How could a small protein cover a surface where aromatic and aliphatic side chains lay among charges of both signs? That was the problem posed by a loop-rich site on a GCN5 family acetyltransferase from Bacillales, where burying nonpolar groups risked leaving polar ones without partners. The candidate was a 63-residue minibinder. All structures and binding effects described here were computed, and none was measured.

Target sequence: MNKVRLVRPSMEYREPYMSFYADWINSGEPMVPWVVGQAPDDFEAMLEFLYAEDSEEKLSNPHWVPHSTYWLLNEENLVVGAVNIRHRLNEKLLNSGGHIGYGIRPGSRRKGYASALLGEALEITKAMGLDQVLLVCDKDNLGSEKTILKHGGRFESEFTEDDGNIVKRFWIRLGG

Starting binder: MTLEPPSPAEEAWLRRYMRDSQLDAAAYYRFVKDGKTYFLALRKEGGYILFNEHVEVLEQGFA

In silico complex, binder last:
Amino acid sequence: MNKVRLVRPSMEYREPYMSFYADWINSGEPMVPWVVGQAPDDFEAMLEFLYAEDSEEKLSNPHWVPHSTYWLLNEENLVVGAVNIRHRLNEKLLNSGGHIGYGIRPGSRRKGYASALLGEALEITKAMGLDQVLLVCDKDNLGSEKTILKHGGRFESEFTEDDGNIVKRFWIRLGG
Amino acid sequence: MTLEPPSPAEEAWLRRYMRDSQLDAAAYYRFVKDGKTYFLALRKEGGYILFNEHVEVLEQGFA
């Protein structure tokens, strides 16, 4: 079993986060979840960004939903993943974004971290009072689909995005 | 400098960012400046987002 924990972003984890970020840059891959695209060179400003919309009263646009970010630490206190959790869904998120977006450090894959991260994130969403969460993956992303199914995902439908990309939409019931 | 459309893969990255950040784009562009690749997303509600080649946000502005 991979011993991991999700933590809220803080200055305490600056060095391990900077290492995590460097792996994304060196990989040339799209940074996932989307908040990893916020450059951490001014680390305090990056932290302010991550907390800026984590509650309803902080939102500047009434059509936006609140979201929170967590970092996944392994037993060596390295940051090996990140997750962005939306507290509720708007229309775009209901169709193709879902409640939970996450990514695993490019150099740390195939170690069970994706499944462990999702398990920890589901406990957070349950503590938030959600009855179910929507998870979405690209149709051809069999690894993500397997992880979702492992955690009780039930396929609902496909959605075709504006660029023709097809995603699969799954619901996971919490507590039940 | 010359604005051109991003490649399909580049546009997919930008669209995913916009969807996940709850923003809407009217257009996407790619350009090169001083030997480095950049992307520009024009927002439907006005304004823009400038990205480097890693889809890292460098700048946001209002139109």
């Amino acid at each position: 079993m991979n011993k991991v924990r999700l933590v809220r972003p803080s200055m305490e984890y600056r060095e391990p986060y900077m290492s995590f970020y460097a792996d994304w840059i060196n990989s040339g891959e799209p940074m996932v979840p989307w908040v990893v695209g916020q450059a951490p060179d001014d680390f305090e400003a990056m932290l302010e960004f991550l907390y800026a919309e984590d509650s309803e009263e902080k939102l500047s646009n009434p059509h936006w939903v609140p979201h929170s970010t967590y970092w996944l630490l392994n037993e060596e206190n390295l940051v090996v993943g990140a997750v962005n959790i939306r507290h509720r869904l708007n229309e775009k998120l209901l169709n193709s974004g879902g409640h939970i977006g996450y990514g695993i450090r490019p150099g740390s894959r195939r170690k069970g971290y994706a499944s462990a991260l999702l398990g920890e994130a589901l406990e957070i969403t349950k503590a938030m009072g959600l009855d179910q969460v929507l998870l979405v993956c690209d149709k051809d992303n069999l690894g993500s689909e397997k992880t979702i199914l492992k955690h009780g995902g039930r396929f609902e439908s496909e959605f075709t995005e504006d660029d023709g990309n097809i995603v699969k939409r799954f619901w996971i019931r919490l507590g039940g | 400098m010359t604005l051109e459309p991003p490649s399909p893969a580049e546009e997919a990255w930008l669209r995913r960012y916009m969807r996940d950040s709850q923003l809407d784009a009217a257009a996407y562009y790619r350009f090169v400046k001083d030997g480095k690749t950049y992307f520009l997303a024009l927002r439907k509600e006005g304004g823009y987002i400038l990205f480097n080649e890693h889809v890292e946000v460098l700048e946001q502005g209002f139109a």

The binder met the target with its first helix, the loop after that helix, and a second loop around positions 54 to 57. Each mutant was built from the current lead, the best design up to that point, and compared with it.

## Mutant 1: S21A and G61Y

Combining S21A with G61Y gave a better predicted binder than the starting design. In the first helix, binder S21 had packed against target W34, and alanine did the same. Alanine generally suits a helix and presents a nonpolar surface to an aromatic ring, which may have helped. Position 61, in the binder's fourth strand, made no lasting contact with the target as either glycine or tyrosine. Neither mutation was tested alone, so the gain could not be assigned. Both were carried forward in the current lead.

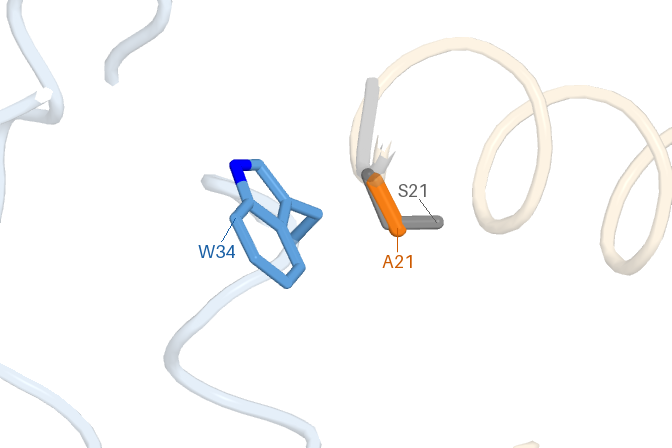
S21A beside target W34, with the old side chain in gray, the new one in orange and the target in blue. Each close-up shows one of several predicted models, with close polar atoms joined by dashes; a bond that most other predictions lack is treated as absent in the text.

## Mutant 2: A12L

The A12L mutant came out ahead in the prediction. Alanine, in the first helix, had only grazed target D163, whereas leucine reached target N165 and packed against it. Binder R15 and R16 gained salt bridges to target D162 and E161, respectively, and binder W13 gained contact with target V32. Binder D20 lost its backbone hydrogen bond to target W34, and binder E56 its packing on target Y21. The larger side chain may have seated the helix more favorably against the target's acidic residues. A12L joined the current lead.

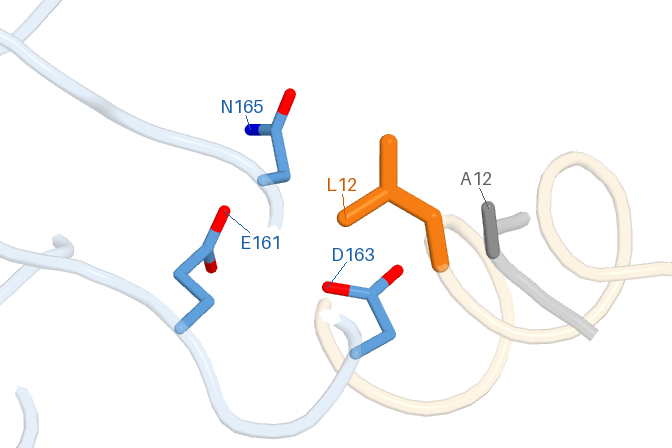
A12L with target E161, D163 and N165.

## Mutant 3: W13R

With W13R, the binder was predicted to bind much worse. The helix tryptophan had rested on target P30 and V32, and arginine kept only P30. Despite new backbone hydrogen bonds from binder D20, the contact of binder L12 with target N165 and the bridge from binder R15 to target D162 disappeared. A broad, rigid ring probably covered proline and valine better than a flexible, charged chain could. W13 was retained.

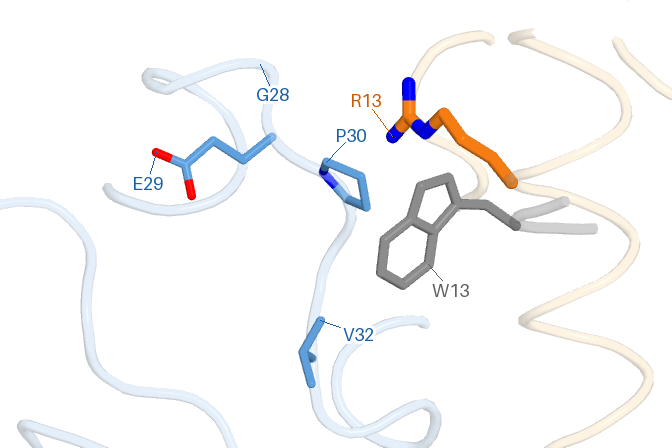
W13R with target G28, E29, P30 and V32.

## Mutant 4: R19S

R19S made a far poorer predicted binder. This helix arginine had packed on target K92, L93 and G97, hydrogen-bonded to S96 and formed a salt bridge with E161, although it lay near the like charge of target R86. Serine yielded no reliable model of the complex, so its contacts could not be read. Arginine's combination of a long stem and a charged, hydrogen-bonding tip seemed to outweigh any repulsion, and it stayed.

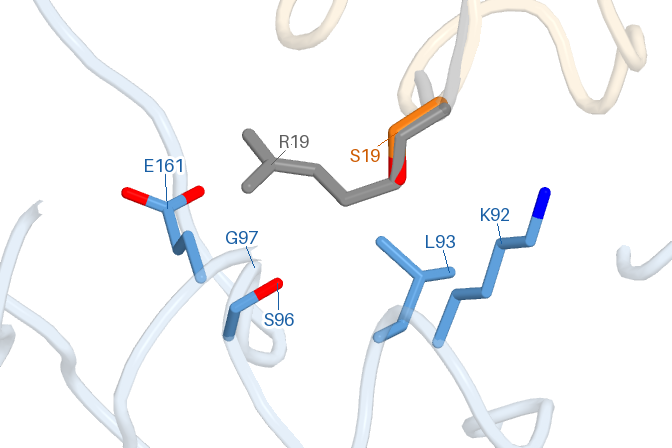
R19S laid onto the earlier design's pose, with target K92, L93, S96, G97 and E161.

## Mutant 5: A21L

The prediction put A21L far behind the current lead. Alanine had sat against target W34, but with leucine the binder could not be placed with confidence. Since the smaller serine and alanine had both fitted here, the likely problem was too little room between the helix and the target's ring. The mutation was dropped.

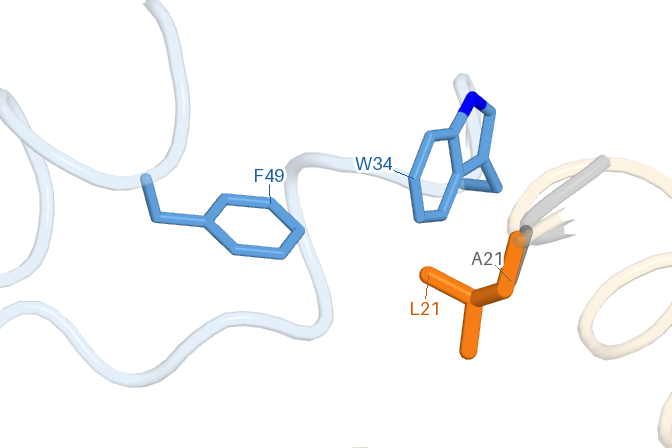
A21L laid onto the earlier design's pose, with target W34 and F49.

## Mutant 6: R19L and A21L

A mutant carrying both R19L and A21L was predicted to bind far worse. No dependable pose emerged to show what replaced the arginine's network around target S96 and E161, or the alanine's packing on target W34. Leucine could not supply arginine's polar bonds, but A21L alone had already caused a large loss, so the cost of R19L remained unknown. Neither was kept.

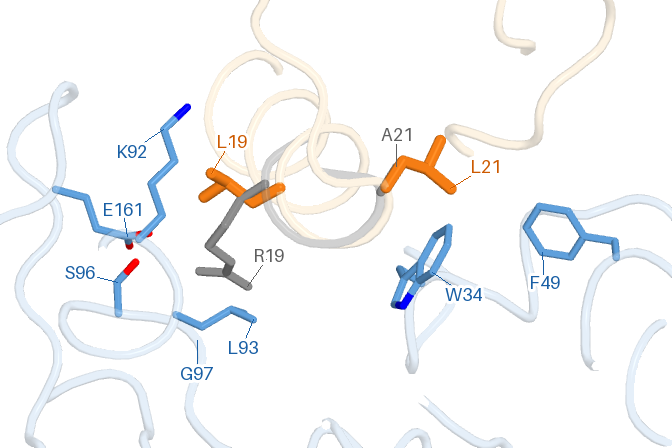
R19L and A21L laid onto the earlier design's pose, with target W34, F49, K92, L93, S96, G97 and E161.

## Mutant 7: E56V

E56V produced a better predicted binder. In the binder's second contact loop, glutamate had hydrogen-bonded to target Y21 while packing on target M31 and A39. Valine gave up the hydrogen bond, kept that packing and added target G37. Holding a carboxylate against nonpolar groups strips it of water, a cost that the hydrogen bond may not have repaid. E56V became part of the current lead.

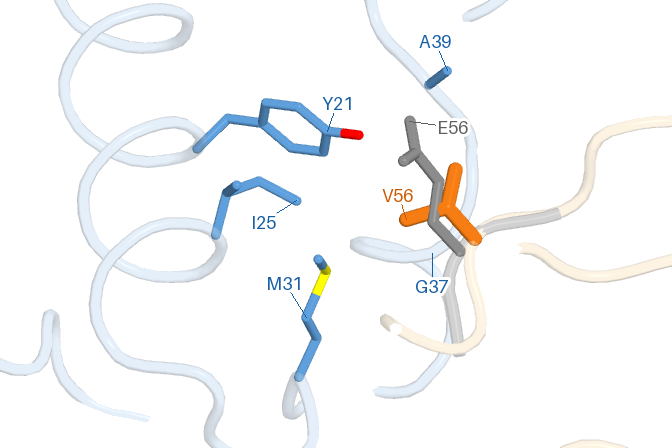
E56V with target Y21, I25, M31, G37 and A39.

## Mutant 8: Q22N

The Q22N mutant fell far behind in the prediction. In the loop after the helix, glutamine had packed on target W64 and V65 and hydrogen-bonded to target N90 and the backbone of V65, while its own backbone bonded to W64. Asparagine, with the same amide on a chain one carbon shorter, held only N90. Backbone hydrogen bonds appeared at binder D20 and L23, but the bridges from binder R15 to target D162 and from binder R16 to target E161 were lost. Glutamine's reach apparently mattered, and Q22 stayed.

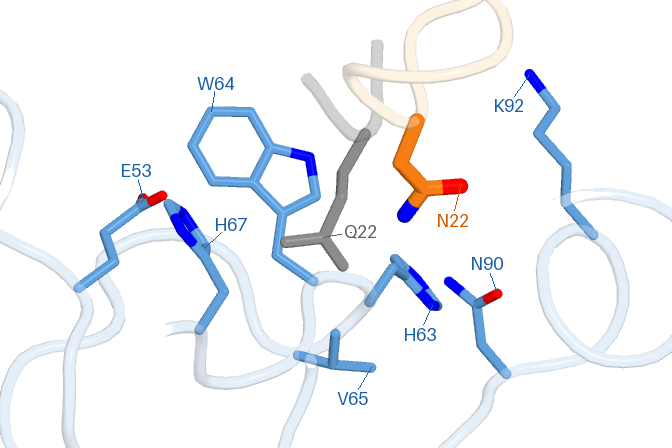
Q22N with target E53, H63, W64, V65, H67, N90 and K92.

## Mutant 9: L23Q

L23Q left predicted binding about the same. The loop leucine had merely brushed target W64 and K92, and glutamine brushed only W64, so there was little packing to lose. Binder Q22 also lost its hydrogen bond to target N90, suggesting that this bond alone was not decisive. The current lead kept leucine.

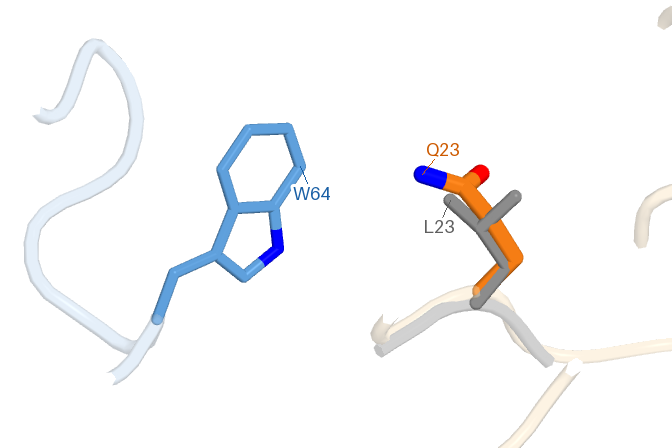
L23Q beside target W64.

## Mutant 10: D24Y

After D24Y, the design was a poorer predicted binder. The loop aspartate had formed a salt bridge with target K92, whereas tyrosine only packed against that lysine. Binder R15 shifted from its bridge with target D162 to packing on D163, which binder L12 no longer contacted. The bulkier residue may have disturbed the seating of the helix as well as removing a charge pair. D24Y was discarded.

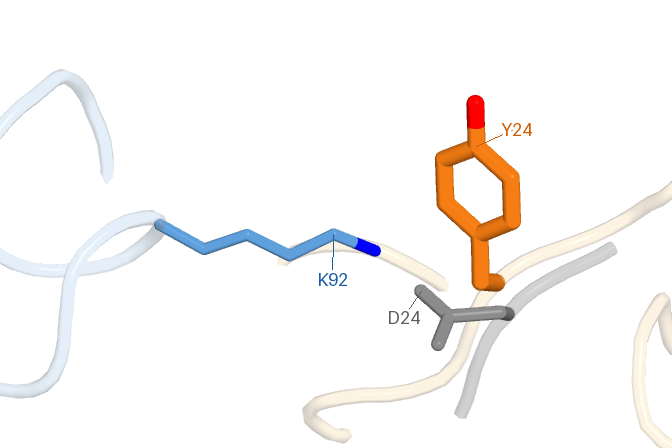
D24Y beside target K92.

## Mutant 11: R16H and D20I

Together, R16H and D20I were predicted to bind much worse. Within the helix, R16 had bridged to target D138 and E161, while D20 had paired with target R86 and packed on W34. The mutant had no trustworthy pose. Histidine is shorter than arginine and mostly neutral, and isoleucine is uncharged, so lost charge pairing was a plausible cause. The separate effects could not be told apart, and both mutations were rejected.

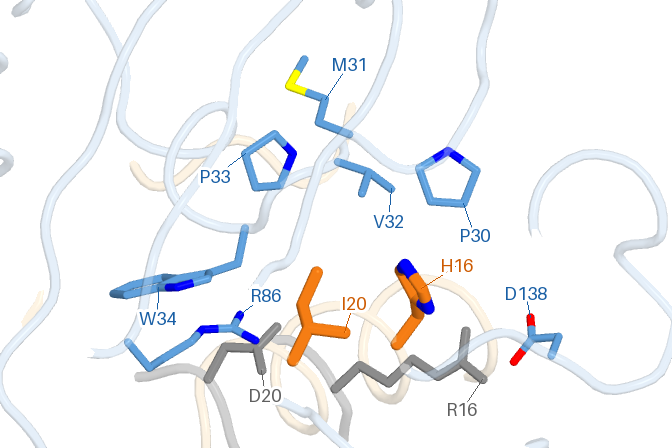
D20I and R16H with target P30, M31, V32, P33, W34, R86 and D138.

## Mutant 12: Q22N and V56I

Pairing Q22N with V56I gave a much poorer predicted binder. Asparagine bonded to target N90 and the backbone of H63 and packed on W64, but lacked glutamine's hold on V65. At position 56, isoleucine kept target M31 and A39 and exchanged G37 for Y21 and I25. In the helix, binder L12 and R15 lost their contacts with target D163, N165 and D162. Q22N had been very costly alone, so this result said little about isoleucine. The current lead was unchanged.

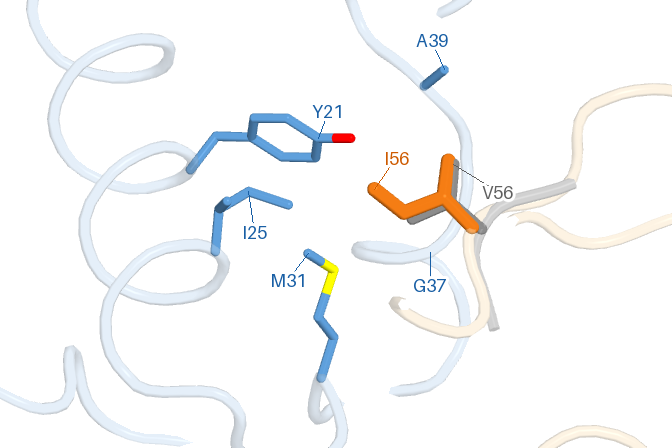
V56I with target Y21, I25, M31, G37 and A39.

## Mutant 13: R19N and V56N

The mutant with R19N and V56N came out far behind in the prediction. Asparagine at 19 made only glancing contact with target K92, losing arginine's bonds to S96 and E161. Asparagine at 56 kept target M31 but not G37 or A39, and binder H54 moved from target I25 to G28. A short residue at 19 or a polar one at 56 could each have contributed, in line with earlier mutants. Neither was adopted.

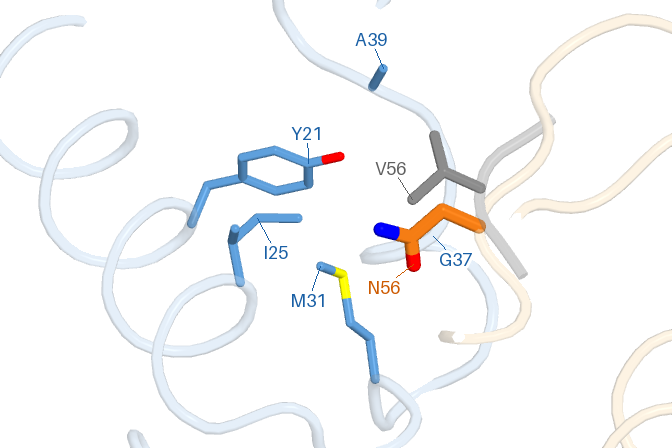
V56N with target Y21, I25, M31, G37 and A39.

## Mutant 14: D24E

D24E was predicted to bind worse. Glutamate preserved the salt bridge to target K92, so charge could not explain the loss. Binder L23 and F62 gained packing on target W64, but binder L12 left target D163 and N165, and binder R15 lost its bridge to D162. As with tyrosine, a side chain larger than aspartate may have unsettled the helix. D24 remained.

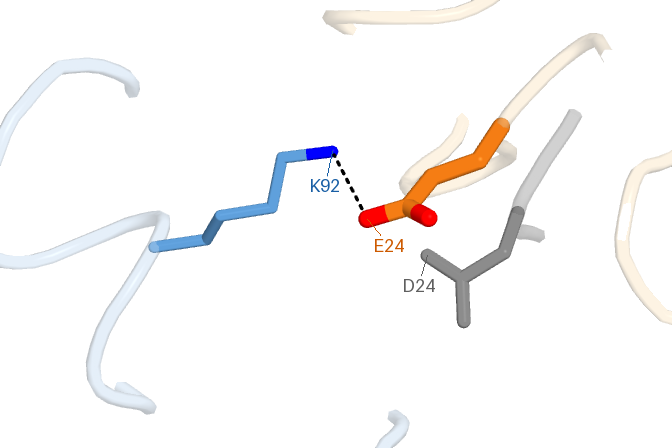
D24E beside target K92.

## Mutant 15: V55L

The prediction showed essentially no change for V55L. Both valine and leucine at this loop position barely reached target G37, so the extra carbon apparently found nothing to pack against. Valine was kept.

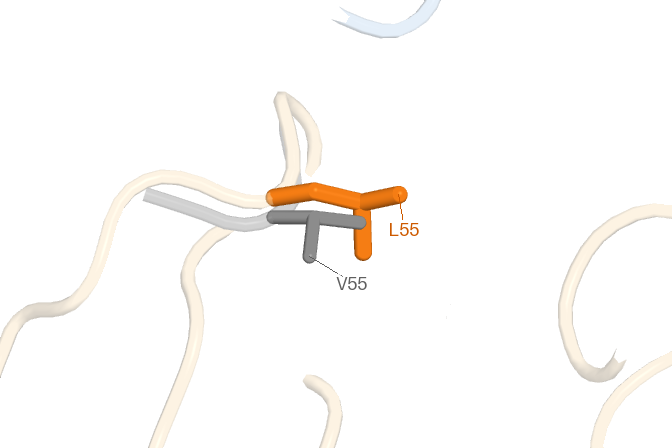
V55L, with no target residue near enough to be drawn.

## Mutant 16: Q22A

Q22A came out behind in the prediction. The pose shifted, and alanine packed on target L93 in place of glutamine's contacts with W64, V65 and N90. Binder R19 gained a bridge to target D138, while binder R15 lost its bridge to D162 and binder L12 lost its packing. This again suggested that glutamine's reach helped position the binder, although the contacts did not explain why alanine cost less than asparagine. The mutation was not kept.

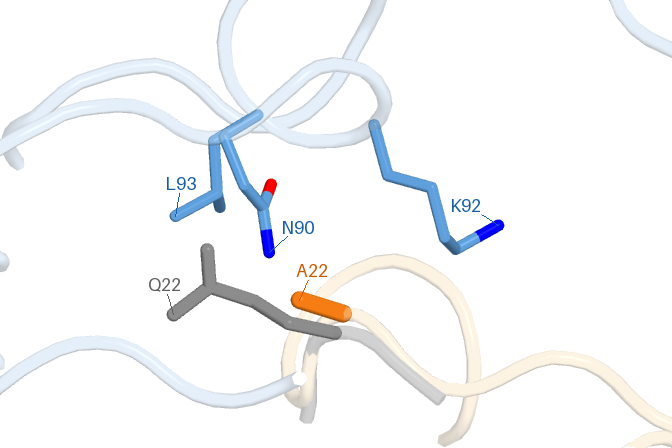
Q22A with target N90, K92 and L93, showing the old binder laid onto the new pose.

## The final design and the target's preferences

The best design overall was mutant 7, carrying A12L, S21A, E56V and G61Y. It was a far better predicted binder than the starting design, and its interface was modelled with confidence.

Final binder: MTLEPPSPAEELWLRRYMRDAQLDAAAYYRFVKDGKTYFLALRKEGGYILFNEHVVVLEQYFA

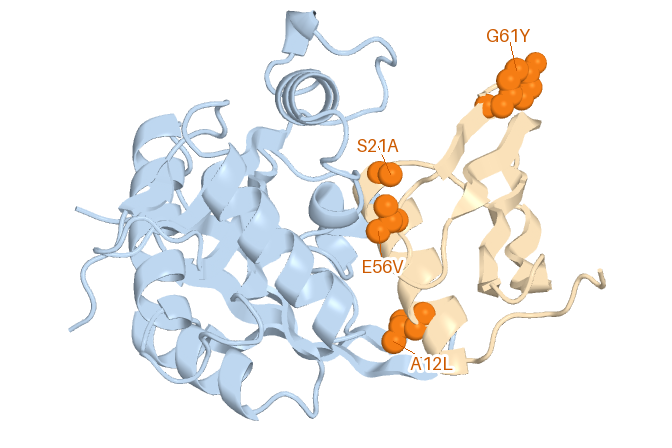
The final complex, with the target in pale blue, the binder in pale orange and side chains that differ from the start as orange spheres.

Along the binder's helix, the predictions favored leucine at 12 against target D163 and N165, tryptophan at 13 on target P30, and a small residue at 21 against target W34. They favored arginine at 19, spanning target K92, L93, S96 and E161. Binder R16 and D20, facing the target's acidic residues and R86 respectively, were supported only as a pair. Binder R15 bridged to target D162 and binder Y17 packed on target W34, but neither was varied.

In the binder's loops, the predictions favored glutamine at 22 for target W64 and V65, aspartate at 24 for target K92, and nonpolar valine at 56 for target M31, G37 and A39. Positions 23 and 55 tolerated the substitutions tried. The changes to avoid, by these predictions, were arginine at 13, a short side chain at 19 or 22, bulk at 21, a return to charge at 56, and a larger residue at 24, even one that kept the salt bridge.